Scientist: The target is a YbaK/aminoacyl-tRNA synthetase-associated domain-containing protein from Chloroflexota: MLELPPAQVFKTLVALPETPRSKPLLAVIPGPGELNLKGLAQVVGEKRVRMATQREAEQLTGLQVGGISALALLHKGFRVLLDASALQLERMVVSGGQRGLNIELPVADFVAITGAQVAPLT

The starting minibinder is: GPPPFRPRFYFEGIDDPELEKEYEKAYRKLLRNLRAHANSGFKFNEEYLRELFEEFGKRLEKIYKKYKKENGDDDDKKKKKKKKKR

Predicted starting complex, target first:
């Protein structure tokens, strides 16, 4: 039986900086939210950032879209950013690396494990 | 204070039985190790947890790449139809 506690659900989006050969960005934002690409670019010091297409995201991560998770991509060394709204929460829910797998954990532990930079992304 | 690190996992299954078995193995191994860490009396070991998730991520990537190889790049229709589960 699936239990989703009151912790807020976050999605992980793959964004690509304009700078050639720069590493992809993993933007972790609330599920209903929209990624502020200009804000993300400012936070990471890039002139412009765009959303990866589904094919690009799956090729870069080796994970299916809908299941992309920073917790499953630590070996890739991607830069992780977490929306500042997470600071209002004790716990969060993210995908676990495949569709249908979700992981609920303390926000502080997510940040420590992933090295996420917290910033306003929406 | 909060209790020891105890992530919760929610699994809804995948429509491809062979793919589901492989993901389930990876996920059970991770969960088993996370539970052992939580029960050890230590609240948080960042390096160990990172290692567990790195191993997990590598296994998921390998499973996904194997699946794509066996089903080809244009198998998006099959993946879009993974709602074979009810």
């Amino acid at each position: 039986m699936l239990e989703l506690p009151p912790a807020q659900v976050f999605k992980t989006l793959v964004a690509l900086p304009e700078t050639p050969r720069s590493k992809p960005l993993l933007a972790v934002i609330p599920g209903p939210g929209e990624l502020n690409l200009k804000g993300l670019a400012q936070v990471v010091g890039e002139k412009r950032v765009r959303m990866a297409t589904q094919r690009e995201a799956e090729q870069l991560t080796g994970l299916q879209v809908g299941g992309i998770s920073a917790l499953a991509l630590l070996h890739k060394g991607f830069r992780v950013l977490l929306d500042a709204s997470a600071l209002q929460l004790e716990r969060m829910v993210v995908s676990g690396g495949q569709r249908g797998l979700n992981i609920e954990l303390p926000v502080a532990d997510f940040v420590a494990i992933t090295g996420a930079q917290v910033a306003p992304l929406t | 204070g909060p209790p020891p690190f105890r992530p919760r996992f929610y699994f809804e299954g995948i429509d491809d039985p062979e793919l589901e078995k492989e993901y389930e193995k990876a996920y059970r191994k991770l969960l088993r190790n996370l539970r052992a860490h939580a029960n050890s009396g230590f609240k948080f070991n960042e390096e160990y947890l990172r290692e567990l998730f790195e191993e997990f991520g590598k296994r998921l990537e390998k499973i996904y790449k194997k699946y794509k190889k066996e089903n080809g790049d244009d198998d998006d229709k099959k993946k879009k139809k993974k709602k074979k589960k009810r």

Every structure and change in binding here is a prediction, not a measurement.

Does E12W/R50F/Y64T improve the fit to the target?

Colleague: No, predicted binding worsens greatly. In the parent, our starting design, Glu12 makes a backbone hydrogen bond with target Gly100, Arg50 bonds to the backbone of target Ala112 and Ile113, and Tyr64 bonds to target Glu58. Phenylalanine cannot supply arginine's hydrogen bonds, but the variant has no reliable pose, so the cause is uncertain.

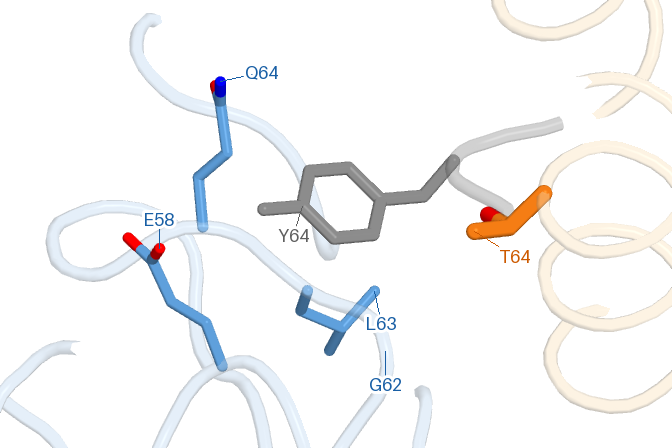
Y64T is shown near target Glu58, Leu63 and Gln64, with the old side chain gray, the new one orange and target residues blue. Each close-up shows one of several predicted models, with close polar atoms joined by dashes; some don't hold up in repeat predictions, and the text doesn't count them.

Scientist: What's the predicted effect of R8K/Y23H/F53T?

Colleague: Negative, strongly. The parent's Arg8 pairs with target Glu104, Tyr23 rests on target Gln98, and Phe53, on the second helix, sits against target Leu71, Leu74 and Ile113. Small, polar threonine may cover that hydrophobic patch poorly, though the variant cannot be placed with confidence.

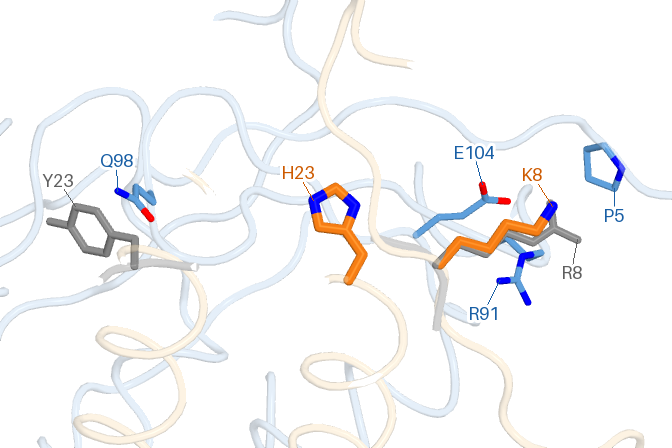
R8K and Y23H are shown with target Arg91, Gln98 and Glu104.

Scientist: Is binding gained or reduced with F44Y/R50E/Y64V?

Colleague: Gained, in the prediction, and this becomes the parent. The binder shifts, and its loop residue 44 leaves target Asp109, Ala112 and Ile113. On the second helix, Glu50 only grazes target His75, giving up arginine's hydrogen bonds, and Val64 keeps none of tyrosine's contacts. Meanwhile, binder Tyr27 gains packing against target Gly96 and Ile103 and a hydrogen bond to the Gly96 backbone. The benefit may come from this reseating, but no single mutation can be credited.

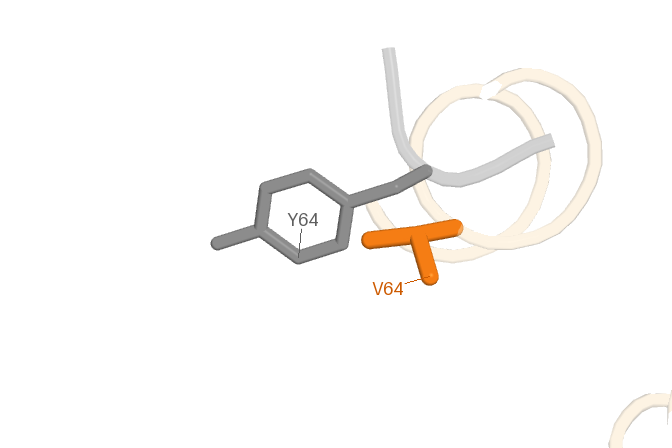
Y64V is shown with the old binder laid onto the new pose and no target residue close enough to draw.

Scientist: Hypothetically, would F5E/P7M/F9Y make this binder worse or better?

Colleague: Much worse, as modelled, with no dependable pose. The parent's Phe5 lies against target Asp109, where a glutamate could be repelled. Its Pro7 only brushes the target, while Phe9, on the strand, meets target Leu101 and Ile103, nonpolar neighbours that may not suit a hydroxyl.

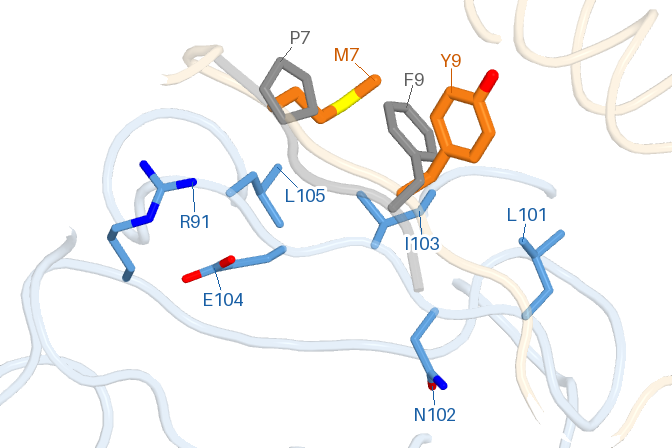
P7M and F9Y are shown with target Arg91, Leu101, Ile103 and Glu104.

Scientist: Does P2K/E12K/A38L improve complementarity?

Colleague: No, computed binding falls sharply, and no clear pose emerges. The parent's Pro2 has no lasting contact, Glu12 pairs with target Gly100, and Ala38, on the first helix, touches target Ala112. Charge reversal or crowding by leucine could be responsible.

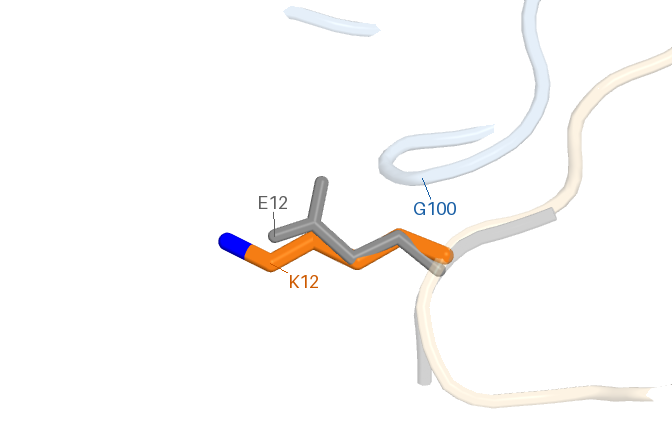
E12K is shown beside target Gly100.

Scientist: Briefly, what does Y27W/E50D/L60F do to binding?

Colleague: The predicted effect is positive, making this the new parent. On the first helix, Trp27 keeps the hydrogen bond to the backbone of target Gly96 and the packing on Gly96 and Ile103, while trading target Leu101 for Leu71 and Ala72. Its larger ring plausibly fills this site better while still offering a donor. Binder Phe60 reaches target Gly97, where leucine had no stable contact, and Asp50 still just grazes target His75. Their contributions can't be separated.

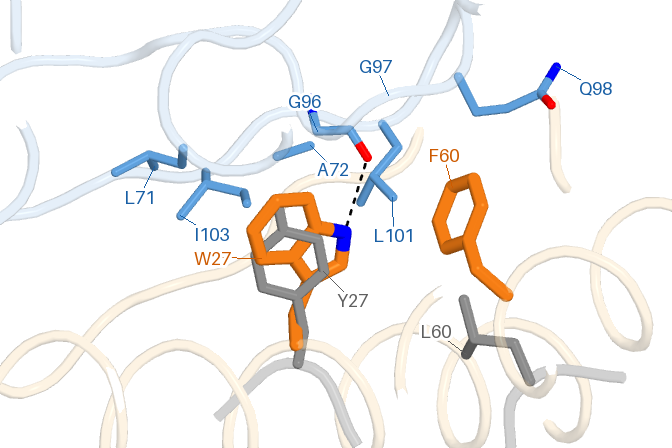
Y27W and L60F are shown with target Leu71, Ala72, Gly96, Gly97 and Ile103.

Scientist: Do we gain or lose binding with W27F/E46Y/D73I?

Colleague: We lose a great deal, by prediction. The parent's Glu46 and Asp73 don't consistently touch the target, so suspicion falls on Phe27, whose ring cannot hydrogen-bond to target Gly96. Without a trustworthy pose, that remains an inference.

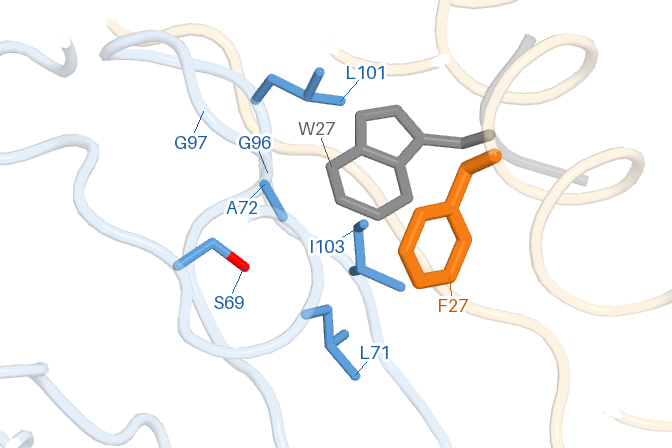
W27F is shown near target Leu71, Gly96 and Ile103, with the variant laid onto the parent's pose.

Scientist: Would R8K/F11N/K82L make it better or worse?

Colleague: Far worse is the prediction, and placement is uncertain. On the parent's strand, Arg8 forms a salt bridge with target Glu104 and Phe11 covers target Leu101; Lys82, in the tail, has no regular partner. Lysine at position 8 keeps the charge but alters the geometry, and asparagine is probably a poor match for leucine.

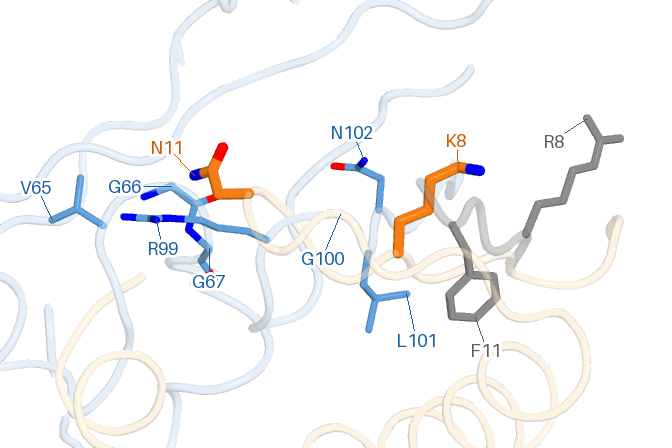
R8K and F11N are shown on the parent's pose, with target Gly100, Leu101 and Asn102.

Scientist: Does P4G/E12T/W27F give a better-matched interface?

Colleague: No, modelled binding is far weaker, in a different pose. Binder residue 4 loses its backbone bond to target Arg91, and Thr12 pairs with target Asn102 instead of Gly100. Phe27 retains target Leu71 and Ile103 but loses Ala72 and Gly96. That again suggests tryptophan matters, although W27F has company both times.

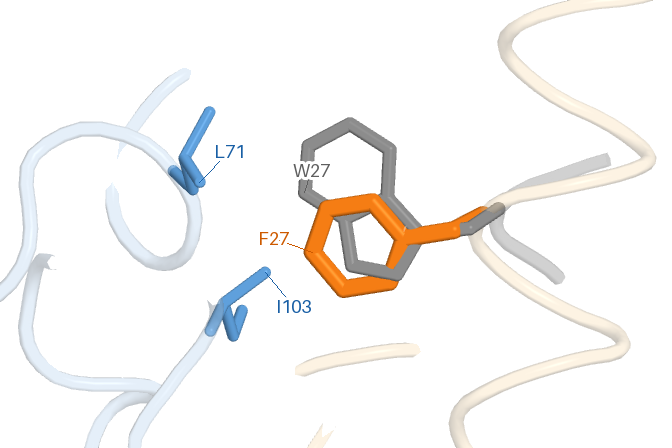
W27F is shown with target Leu71 and Ile103, the old binder laid onto the new pose.

Scientist: How is F5N/R8I/L34W expected to affect binding?

Colleague: Negatively, by a wide margin. Binder Asn5 only skims target Asp109, and Ile8 keeps the backbone pairing with target Glu104 but cannot form the salt bridge. Residue 34 moves from target Leu74 and Ile113 to Ala112. The binder shifts and its Trp27 loses target Ala72 and Gly96, so some damage may be indirect.

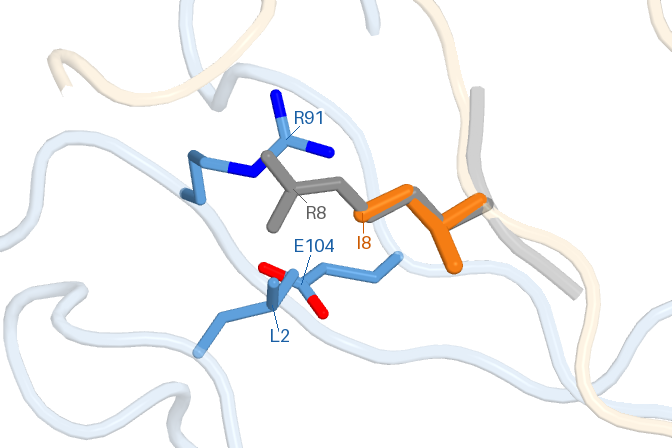
R8I is shown with target Leu2, Arg91 and Glu104.

Scientist: Is predicted binding gained or reduced with R8K/E12A/L34M?

Colleague: Greatly reduced, with no settled pose. In the parent, these residues meet target Glu104, Gly100, and the Leu74 and Ile113 pair, respectively. Lysine stays positive, alanine can still pair through its backbone, and methionine stays hydrophobic, so the contacts don't explain a loss this large.

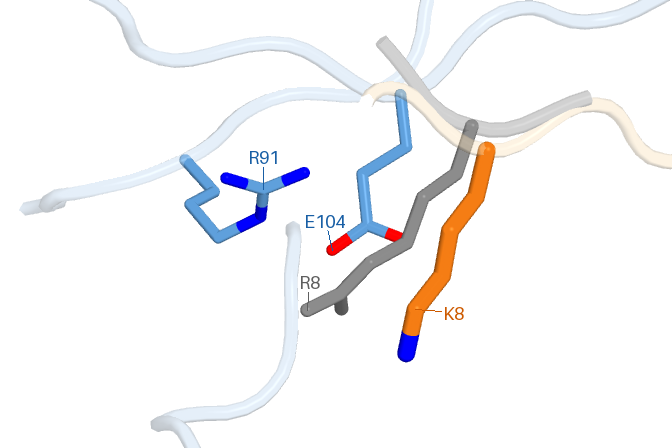
R8K is shown with target Arg91 and Glu104.

Scientist: Hypothetically, would P4A/R8Y/V64L help or hurt?

Colleague: It hurts predicted binding badly. Binder Ala4 loses proline's backbone bond to target Arg91. Tyr8 lies against target Arg91 and Glu104, but both the salt bridge and the backbone pairing are gone. Leu64 makes fuller contact with target Gln98, apparently too little to compensate.

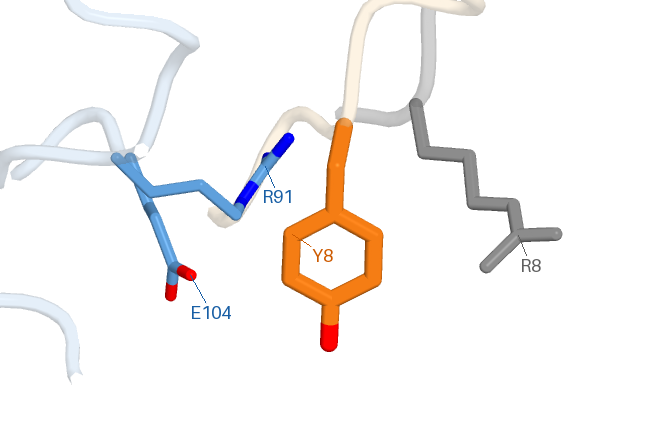
R8Y is shown with target Arg91 and Glu104, the old binder laid onto the new pose.

Scientist: Does Y10F/L30R/L49F improve the fit?

Colleague: No, computed binding drops steeply, leaving no reliable pose. The parent's Tyr10 hydrogen-bonds to target Glu104, which phenylalanine's ring cannot do. Arg30 would put a charge near target Leu71, and Phe49 would add bulk against target His75. Any of these could contribute.

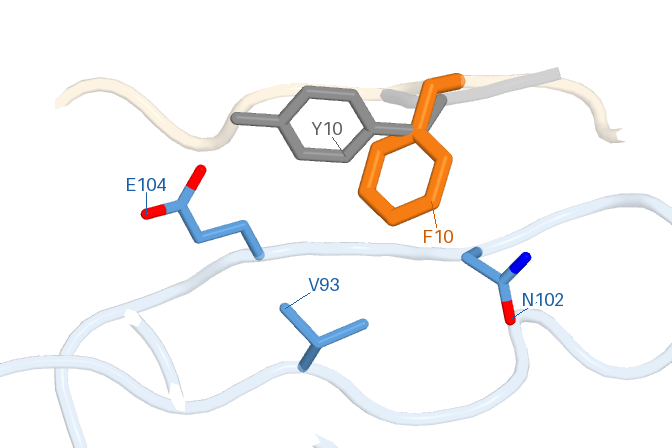
Y10F is shown with target Val93, Asn102 and Glu104.

Scientist: What's the predicted effect of P3Y/W27S/K84W, in short?

Colleague: Very negative. Binder Ser27 holds none of tryptophan's contacts, residue 3 leaves target Pro106, and residue 84 still finds no partner. As the pose shifts, binder Tyr10 also loses target Glu104. Emptying tryptophan's site is a plausible cause, despite some new packing elsewhere.

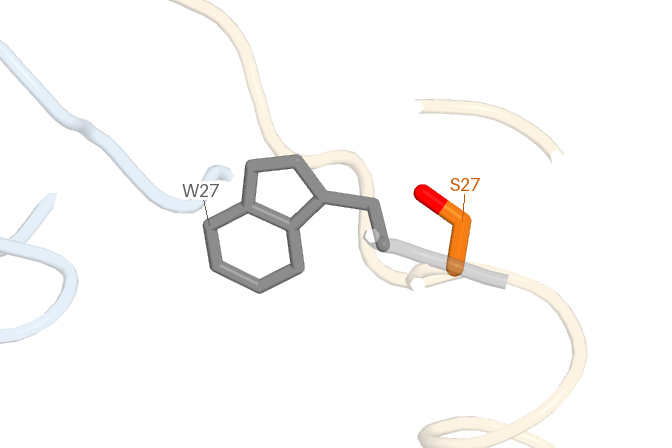
W27S is shown with the old binder laid onto the new pose and no target residue near enough to draw.

Scientist: Does binding rise or fall with Y23N/F53Y/Y67W?

Colleague: It falls a long way in the prediction, and the binder shifts. Its Asn23 loses tyrosine's packing on target Gln98 and Leu101, while Tyr53 keeps target Leu74 and His75 but loses Ala72. Binder Trp67 now lies against target Gln98, Gly100 and Leu101, so added contacts alone don't guarantee improvement.

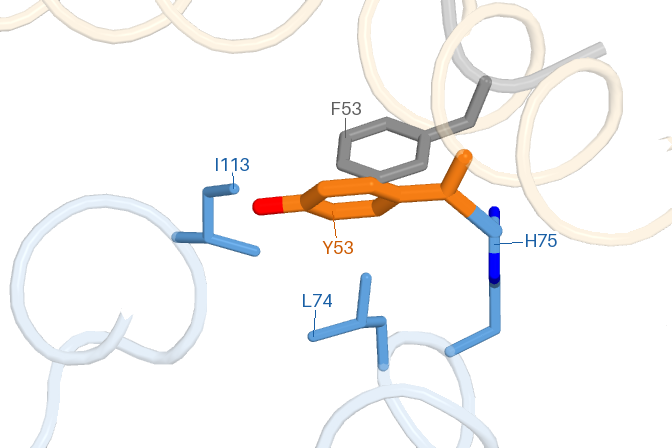
F53Y is shown with target Leu74, His75 and Ile113, the old binder laid onto the new pose.

Scientist: Would L34V/R35Y/F53Y make a worse binder or a better one?

Colleague: A much worse one, as modelled, in a different pose. Binder residues 34 and 35 both move from target Ile113 to Ala112, and Arg35's salt bridge to target Asp109 disappears. Tyr53 stays on target Leu74 and bonds to the Ile113 backbone, but leaves Ala72 and His75. Both Tyr53 variants lose Ala72, hinting that a hydroxyl fits poorly there.

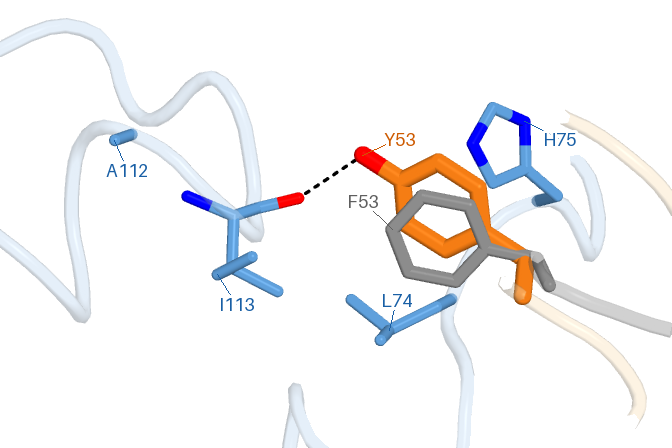
F53Y is shown with target Leu74, His75, Ala112 and Ile113, the old binder laid onto the new pose.

Scientist: Does R8K/F9K/F53I improve complementarity?

Colleague: No, expected binding is far poorer, with no convincing pose. Binder Lys8 alters the partner of target Glu104, Lys9 puts a charge where a ring covers target Ile103, and Ile53 removes the ring against target Ala72, Leu74 and His75. Disturbing strand and helix together may be too much.

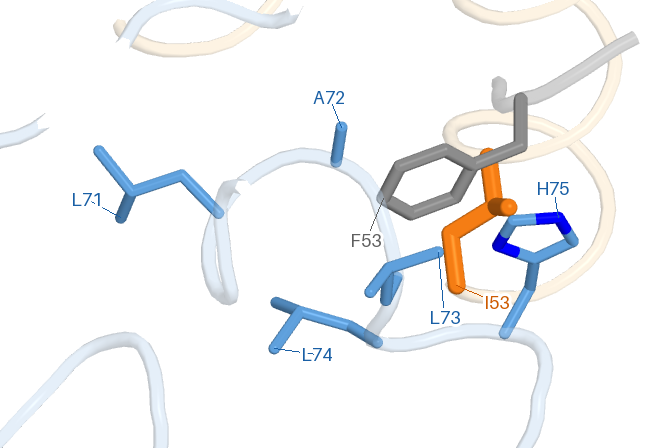
F53I is shown on the parent's pose, near target Ala72, Leu74 and His75.

Scientist: Which design comes out best overall?

Colleague: The one carrying Y27W/F44Y/R50D/L60F/Y64V relative to the start. It is predicted to bind far better, with a confidently modelled interface: GPPPFRPRFYFEGIDDPELEKEYEKAWRKLLRNLRAHANSGFKYNEEYLDELFEEFGKRFEKIVKKYKKENGDDDDKKKKKKKKKR

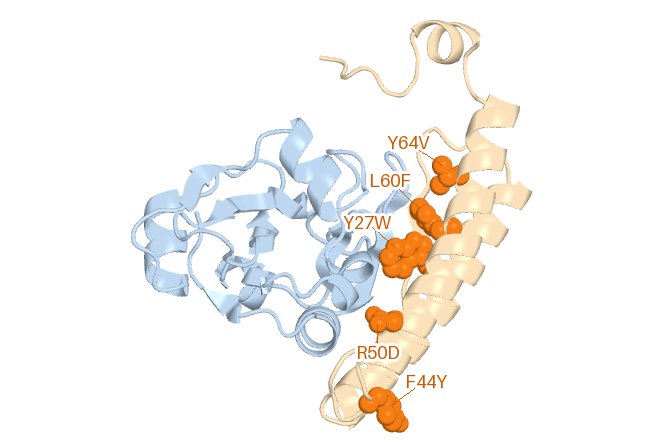
The final complex is shown with the target pale blue, the binder pale orange and side chains that differ from the start as orange spheres.

Scientist: What does this target want from a binder?

Colleague: The predictions favor a strand and adjoining loop whose residues 8, 10 and 12 pair with the backbone of target Glu104, Asn102 and Gly100. Along it, Arg8 and Tyr10 offer charge and a hydroxyl to target Glu104, while Phe9 and Phe11 cover target Ile103 and Leu101.

On the helices, they favor a large aromatic donor, Trp27, spanning target Leu71, Ala72, Gly96 and Ile103. Around it, Tyr23 covers target Gln98 and Leu101, Phe53 covers target Ala72, Leu74 and His75, and Phe60 meets target Gly97. Hydrophobic Leu34 sits on target Leu74 and Ile113, and positive Arg35 pairs with target Asp109.

They disfavor shrinking Trp27, replacing Arg8 even with lysine, and making the contacting phenylalanines more polar. Because the mutations always come in groups, each of these preferences is an inference.